Researcher: The surface this nanobody covers is a stretch of strand, with nearby helices and loops, on archaeal ribonuclease P protein component 1.

The target sequence is MQLNRKDVIRSELIGTTIKIVDSKNPSLIGNEGKIIDETKNSFKIAYNDKTKVVLKEQITFDIKFKNQTIRVDGKLFVGKPEDRIKK

The starting binder is DVQLVESGGGLVQPGGSLRLSCAASGRTSSIYAMGWFRQAPGKAREFVVAIIRGGGTIDAVSLEGRFTISRDNAKNTVYLQINSLRPEDTAVYYCASSSSGRILKMVTGEGVDYWGQGTLVTVSS

The two are predicted to dock like this:
């Protein structure tokens, strides 16, 4: 996978397993999968034998890493790192 | 450049509550995120909760419901409200700050730029 250096935040999440715990689209709630790609405003998630594109701002999700799980609002990951740092 | 000073630790009974404070000084305009970690005796330091510029929070799921972060922007101070204290919450609690928008690095501690001295919370039976 070629990653754009301007998408450092995207590269942090690619390969992580997430579980959607809240969303305006109730059919997403409970879905667990791996983030395989990310845009400015969306994640591409692989689960089962399918992929789905979801908007970051529409979900709250759990991220599993090491021996800990954190819960985050997807809005935290909208945009690029430089935009979040400069203000 | 940034100094973080925690306060509010102490000895509490199980089921009790405690509010920790962390006051930031120095180049506080550079802070993107502030949060709390804890380290129990003999264990690795672990993430508890953080608040980012704009008010969003990041929560450790295993602690859900008992640990709440808030921020007073006028005082450059964050607070950790700990409710329903249990003996396993006994730990040194550290304030942390980061100037980076790299959320996962903040949570792992790798992206933390400044740490406080720590404040001890002891929960005794």
């Amino acid at each position: 996978m070629q990653l754009n250096r301007k998408d450092v935040i995207r590269s942090e999440l690619i390969g992580t397993t997430i579980k959607i715990v809240d969303s305006k689209n109730p059919s997403l709630i409970g879905n667990e999968g791996k983030i395989i790609d990310e845009t400015k405003n969306s994640f591409k998630i692989a689960y089962n034998d399918k992929t789905k594109v979801v908007l970051k701002e529409q979900i709250t999700f759990d991220i599993k890493f090491k021996n800990q799980t954190i819960r985050v609002d997807g809005k935290l990951f909208v945009g690029k790192p430089e935009d979040r740092i400069k203000k | 450049d940034v100094q973080l000073v925690e306060s509010g630790g102490g000895l509490v009974q199980p089921g009790g509550s405690l509010r920790l404070s962390c006051a930031a000084s120095g180049r506080t305009s550079s802070i993107y995120a502030m949060g709390w970690f804890r380290q129990a005796p003999g264990k690795a330091r672990e993430f508890v909760v953080a608040i980012i510029r704009g008010g969003g929070t990041i929560d450790a799921v295993s602690l859900e419901g008992r640990f709440t972060i808030s921020r007073d922007n006028a005082k450059n101070t964050v607070y950790l409200q700990i409710n329903s204290l249990r003996p396993e919450d006994t730990a040194v609690y550290y304030c942390a700050s980061s100037s980076s928008g790299r959320i996962l690095k903040m949570v792992t501690g790798e992206g933390v730029d400044y740490w406080g001295q720590g404040t001890l919370v002891t929960v005794s039976s």

How do they meet?

Modeller: The structures and binding effects here are all computed, and would take experiments to confirm. Numbering runs sequentially along each chain. Binder D59 and V61 form backbone hydrogen bonds with target R71 and T69. CDR2 rests against target I70, V72 and L76, while CDR3 covers target E12, L13, F65, I70 and F77.

Researcher: Where does the Y32→N + G101→E mutant land relative to the start?

Modeller: On par, by prediction, so neither edit is kept. Binder position 32 in CDR1 has no stable contact either way. In CDR3, G101 grazes target R84, whereas glutamate forms a salt bridge with target K87, to no evident benefit.

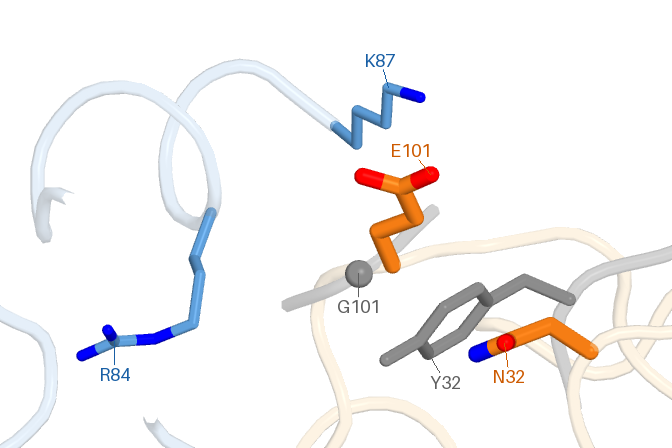
Binder Y32→N + G101→E with target R84 and K87, showing old side chains in gray, new ones in orange and target residues in blue. In every panel, a dashed line is a polar contact in that particular model; the description keeps to bonds found in a majority of the models.

Researcher: If we introduce R102→G + L104→M, should we expect improvement?

Modeller: No, expect no meaningful change. Binder position 102 only skims the target with either residue. Methionine at 104 keeps leucine's contacts with target E12 and L13 and also reaches I63, F65 and I70. Despite that wider hydrophobic reach, the start remains the running best.

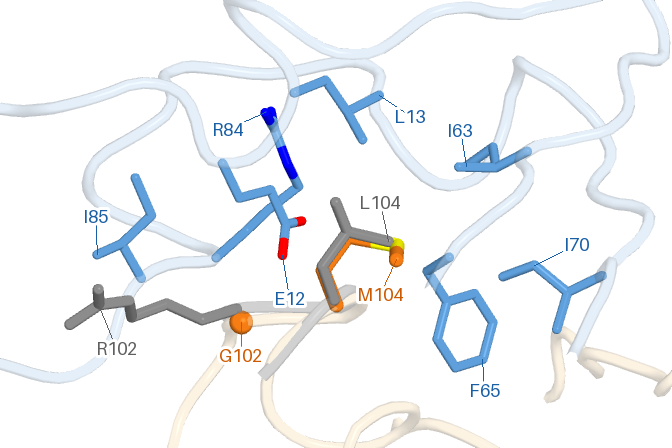
Binder R102→G + L104→M with target E12, L13, I63, F65, I70, R84 and I85.

Researcher: Does binding rise after I52→T?

Modeller: No, predicted binding stays flat, and the edit is dropped. Both side chains at this CDR2 position touch target L76, perhaps because threonine retains isoleucine's branching. Elsewhere, binder L104 gains target I63, while binder I58 loses target V72.

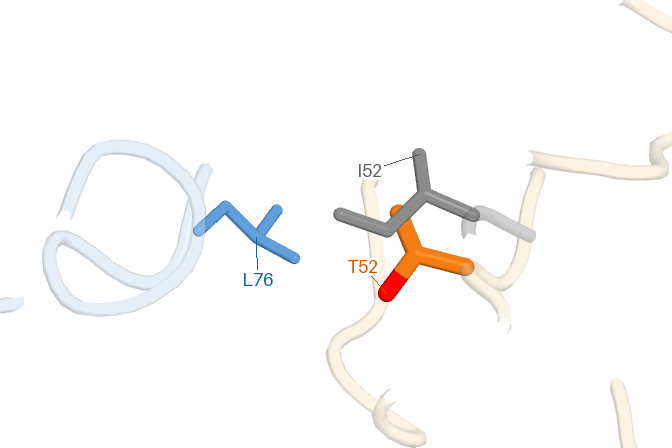
Binder I52→T with target L76.

Researcher: Does G56→Y + G109→E bind more tightly than the running best?

Modeller: Yes, it is predicted to bind more tightly, and both edits carry forward. In CDR2, G56 hardly reaches target L76, but tyrosine lies against D73, K75 and L76. A broad ring suits leucine and the carbon stems of charged side chains. Binder position 109 has no lasting contact either way, so tyrosine is the likelier contributor, though this mutant cannot separate them.

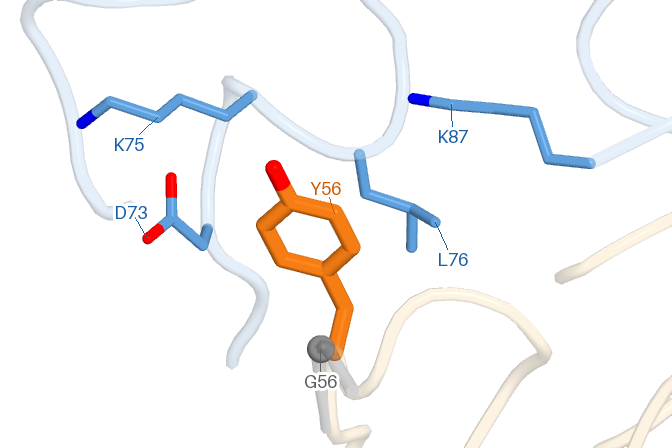
Binder G56→Y with target D73, K75, L76 and K87.

Researcher: Where does Y56→N + L104→F land?

Modeller: Below the running best in the predictions, so both are discarded. Binder N56 keeps target L76 but loses D73 and K75. Binder F104 trades target L13 for T16 and loses the backbone hydrogen bond to target E12. Either edit could be responsible.

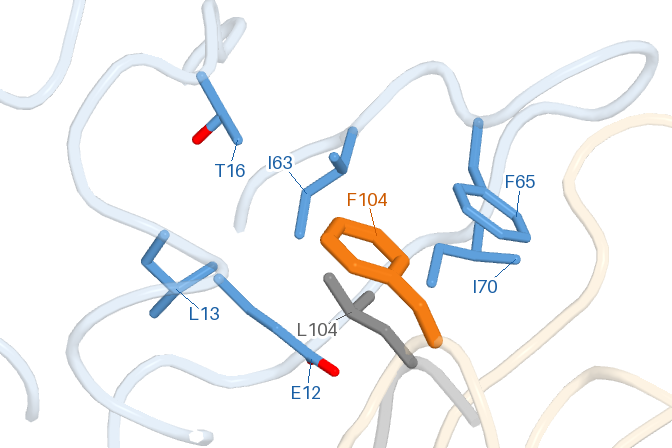
Binder L104→F with target E12, L13, T16, I63, F65 and I70.

Researcher: Should we expect I58→L to improve the binder?

Modeller: Yes, improvement is expected, making this the running best. Both isomers at this CDR2 position sit against target I70 and V72, and binder T108 loses target F65, so the contacts do not explain the gain. Leucine's shape may simply fit this hydrophobic patch better.

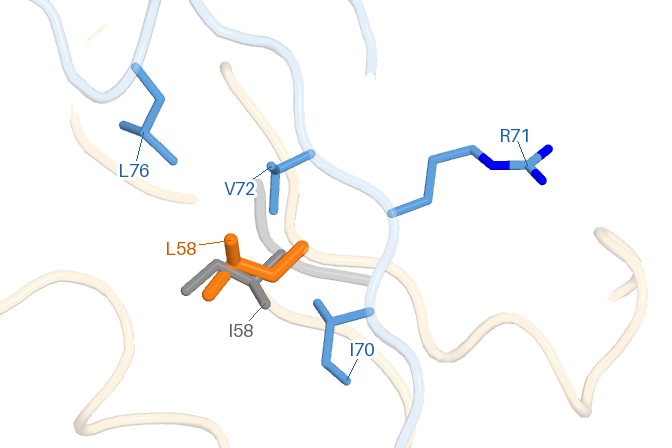
Binder I58→L with target I70, R71, V72 and L76.

Researcher: Tell me whether binding rises after K105→Y.

Modeller: No, computed binding stays flat, so lysine remains. This CDR3 residue only brushes target E12, and tyrosine finds no stable partner, suggesting that little depends on the charge.

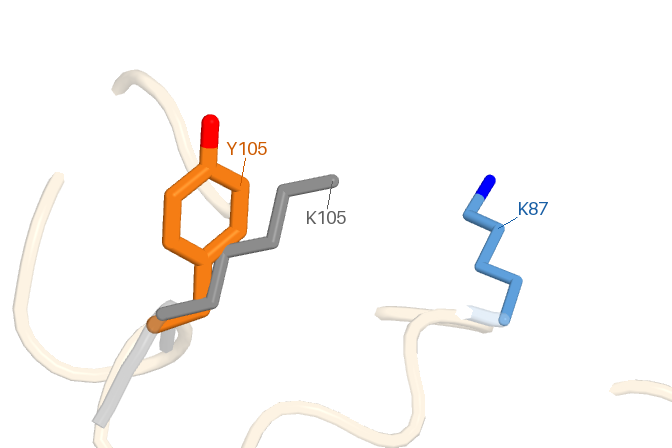
Binder K105→Y with target K87.

Researcher: Does the T57→D mutant bind more tightly?

Modeller: No, predicted binding is far weaker, and threonine stays. Both residues make only glancing contact with target R71 and V72, aspartate also with L76, so the contacts leave the drop unexplained. Losing a strand-favoring threonine between binder Y56 and L58 might unsettle CDR2.

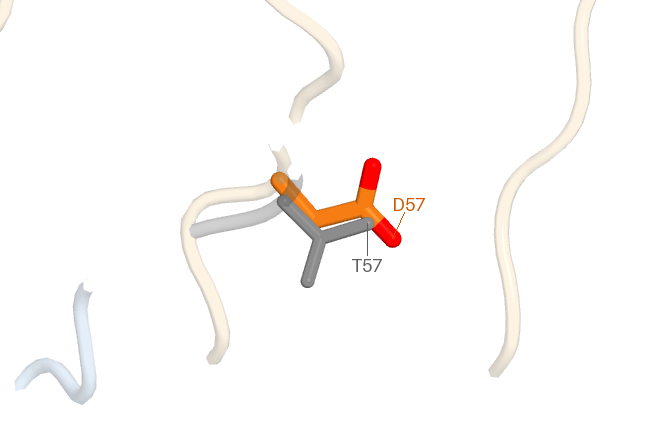
Binder T57→D, with no target residue near enough to draw.

Researcher: Where does D113→K land relative to the running best?

Modeller: Level with it, as modelled, and it is not kept. Neither residue at binder position 113 holds a contact with the target, which probably explains why reversing the charge matters so little.

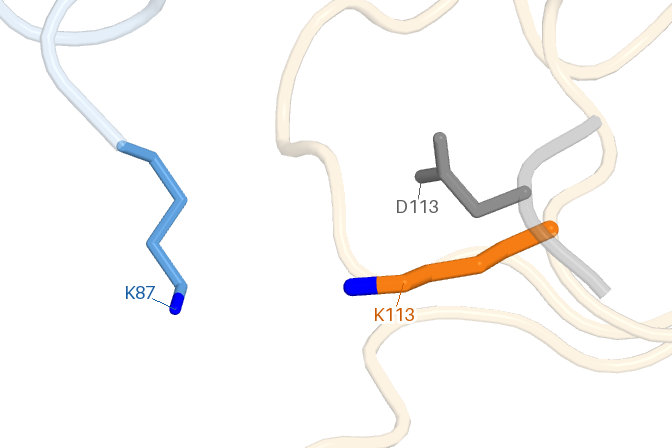
Binder D113→K with target K87.

Researcher: If we introduce L58→S, should the binder improve?

Modeller: No, expect a large decline, so leucine stays. Serine hydrogen-bonds to the backbone of target R71 but gives up the packing against I70 and V72. Binder I103 also loses its backbone bond to target E12. A small polar group seems a poor substitute for hydrophobic bulk here.

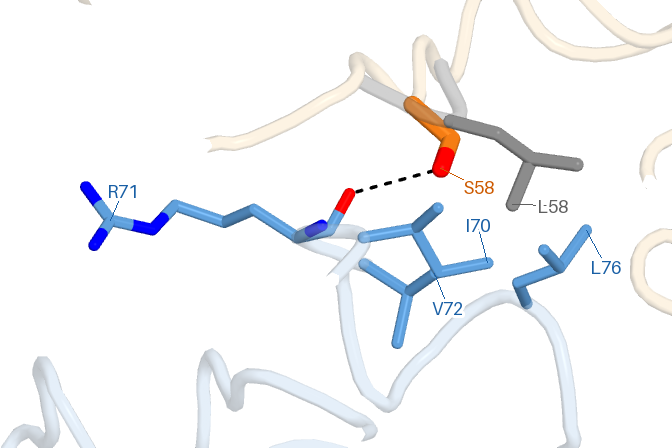
Binder L58→S with target I70, R71, V72 and L76.

Researcher: Does binding rise after Y56→P?

Modeller: No, it is predicted to fall sharply, and tyrosine is retained. Proline touches target L76 but loses D73 and K75, as asparagine does. This lone edit supports a role for the ring's reach, although proline may also strain the loop.

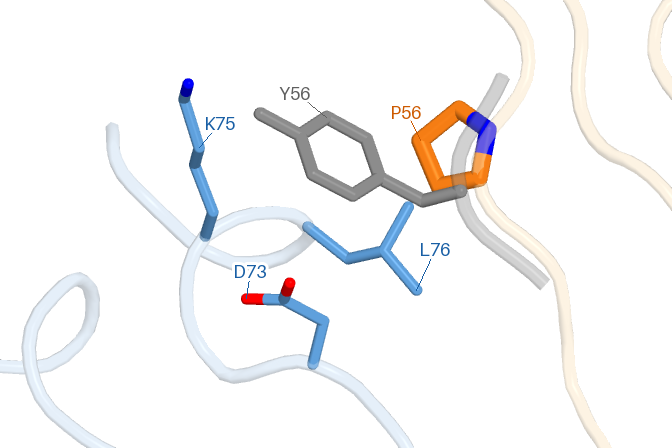
Binder Y56→P with target D73, K75 and L76.

Researcher: Is S100→N + G101→Y a tighter binder than the running best?

Modeller: No, modelled binding is essentially unchanged, and neither edit is adopted. Binder position 100 loses a faint contact with target K86, while the new tyrosine settles against target I85. Binder L58 loses target I70, possibly offsetting that addition.

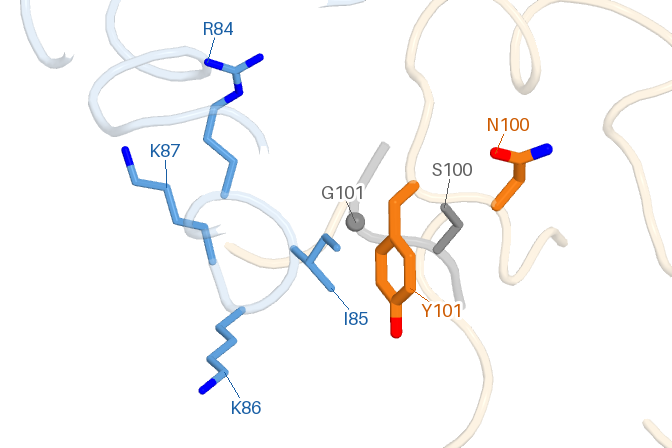
Binder S100→N + G101→Y with target R84, I85, K86 and K87.

Researcher: Where does G101→E land by itself?

Modeller: On par in the predictions, so glycine stays. Its light touches on target R84 and K86 give way to a salt bridge with K87. Such pairs often gain little at a surface, where water already satisfies both charges.

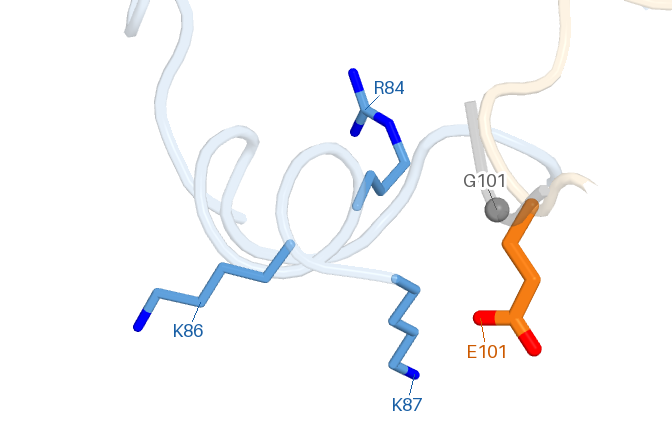
Binder G101→E with target R84, K86 and K87.

Researcher: Should we expect improvement from S100→R + G101→L?

Modeller: No, expect no real change, and the running best stands. The old residues graze target R84 and K86. Arginine finds no steady partner, and leucine only skims target D83 and R84, so the added bulk appears to go unused.

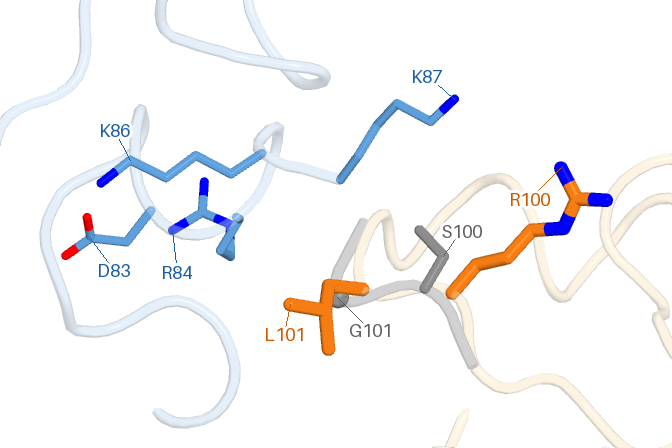
Binder S100→R + G101→L with target D83, R84, K86 and K87.

Researcher: Does binding rise after I52→T on the current running best?

Modeller: Yes, predicted binding rises, and the edit carries forward. Threonine keeps the contact with target L76 and hydrogen-bonds to the backbone of K87, which isoleucine's side chain cannot do. Binder Y32 now bonds to the backbone of target R84 and lies against I85 and K87. Since this edit is neutral in the starting binder, its benefit seems to depend on one or more of the edits kept since.

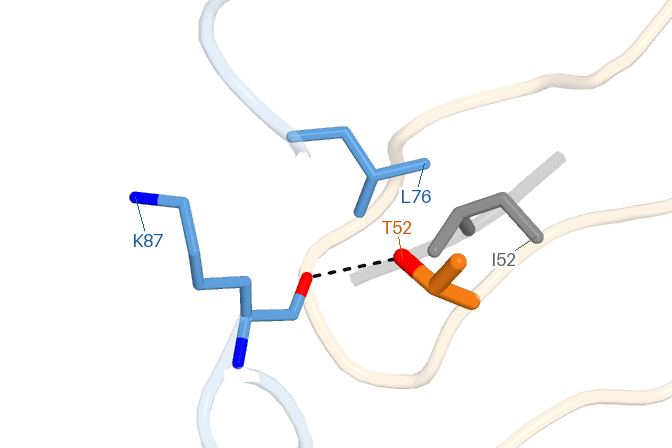
Binder I52→T with target L76 and K87.

Researcher: Does the G54→H mutant bind more tightly?

Modeller: No, computed binding is much weaker, so glycine remains. Binder G54 forms a backbone-to-backbone hydrogen bond with target K87, whereas histidine has no stable contact. Binder Y32 also loses target R84, I85 and K87. Glycine may permit a CDR2 turn that accommodates the target's C-terminal end.

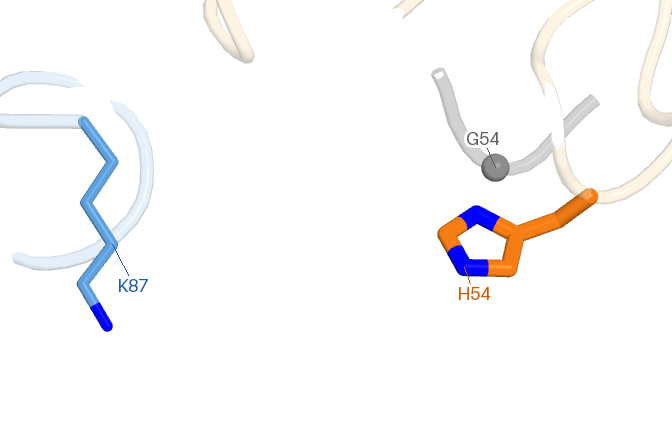
Binder G54→H with target K87.

Researcher: Which design comes out best overall?

Modeller: The one carrying I52→T + G56→Y + I58→L + G109→E. It is predicted to be far better than the start, and its interface is modelled with confidence.

Its sequence is DVQLVESGGGLVQPGGSLRLSCAASGRTSSIYAMGWFRQAPGKAREFVVAITRGGYTLDAVSLEGRFTISRDNAKNTVYLQINSLRPEDTAVYYCASSSSGRILKMVTEEGVDYWGQGTLVTVSS

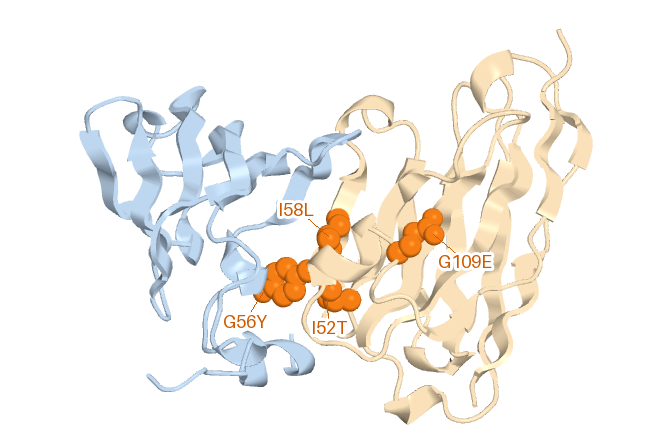
The final complex, with the target pale blue, the binder pale orange and side chains that differ from the start as orange spheres.

Researcher: What does this target want from a binder?

Modeller: The predictions favor a closely fitted CDR2: leucine at 58 against target I70, a broad tyrosine at 56 over target D73, K75 and L76, and, in that setting, a threonine hydroxyl at 52. Binder T52, G54 and Y32 together engage the target's C-terminal end. The favored design also keeps the backbone pairing of binder D59 and V61, with hydrophobic I103, L104 and V107 covering the patch around target F65 and F77.

They disfavor serine at binder position 58, proline at 56, aspartate at 57 and histidine at 54. The charge and size changes tried at binder positions 100, 101, 105 and 113 bring no predicted gain, even when they add a salt bridge.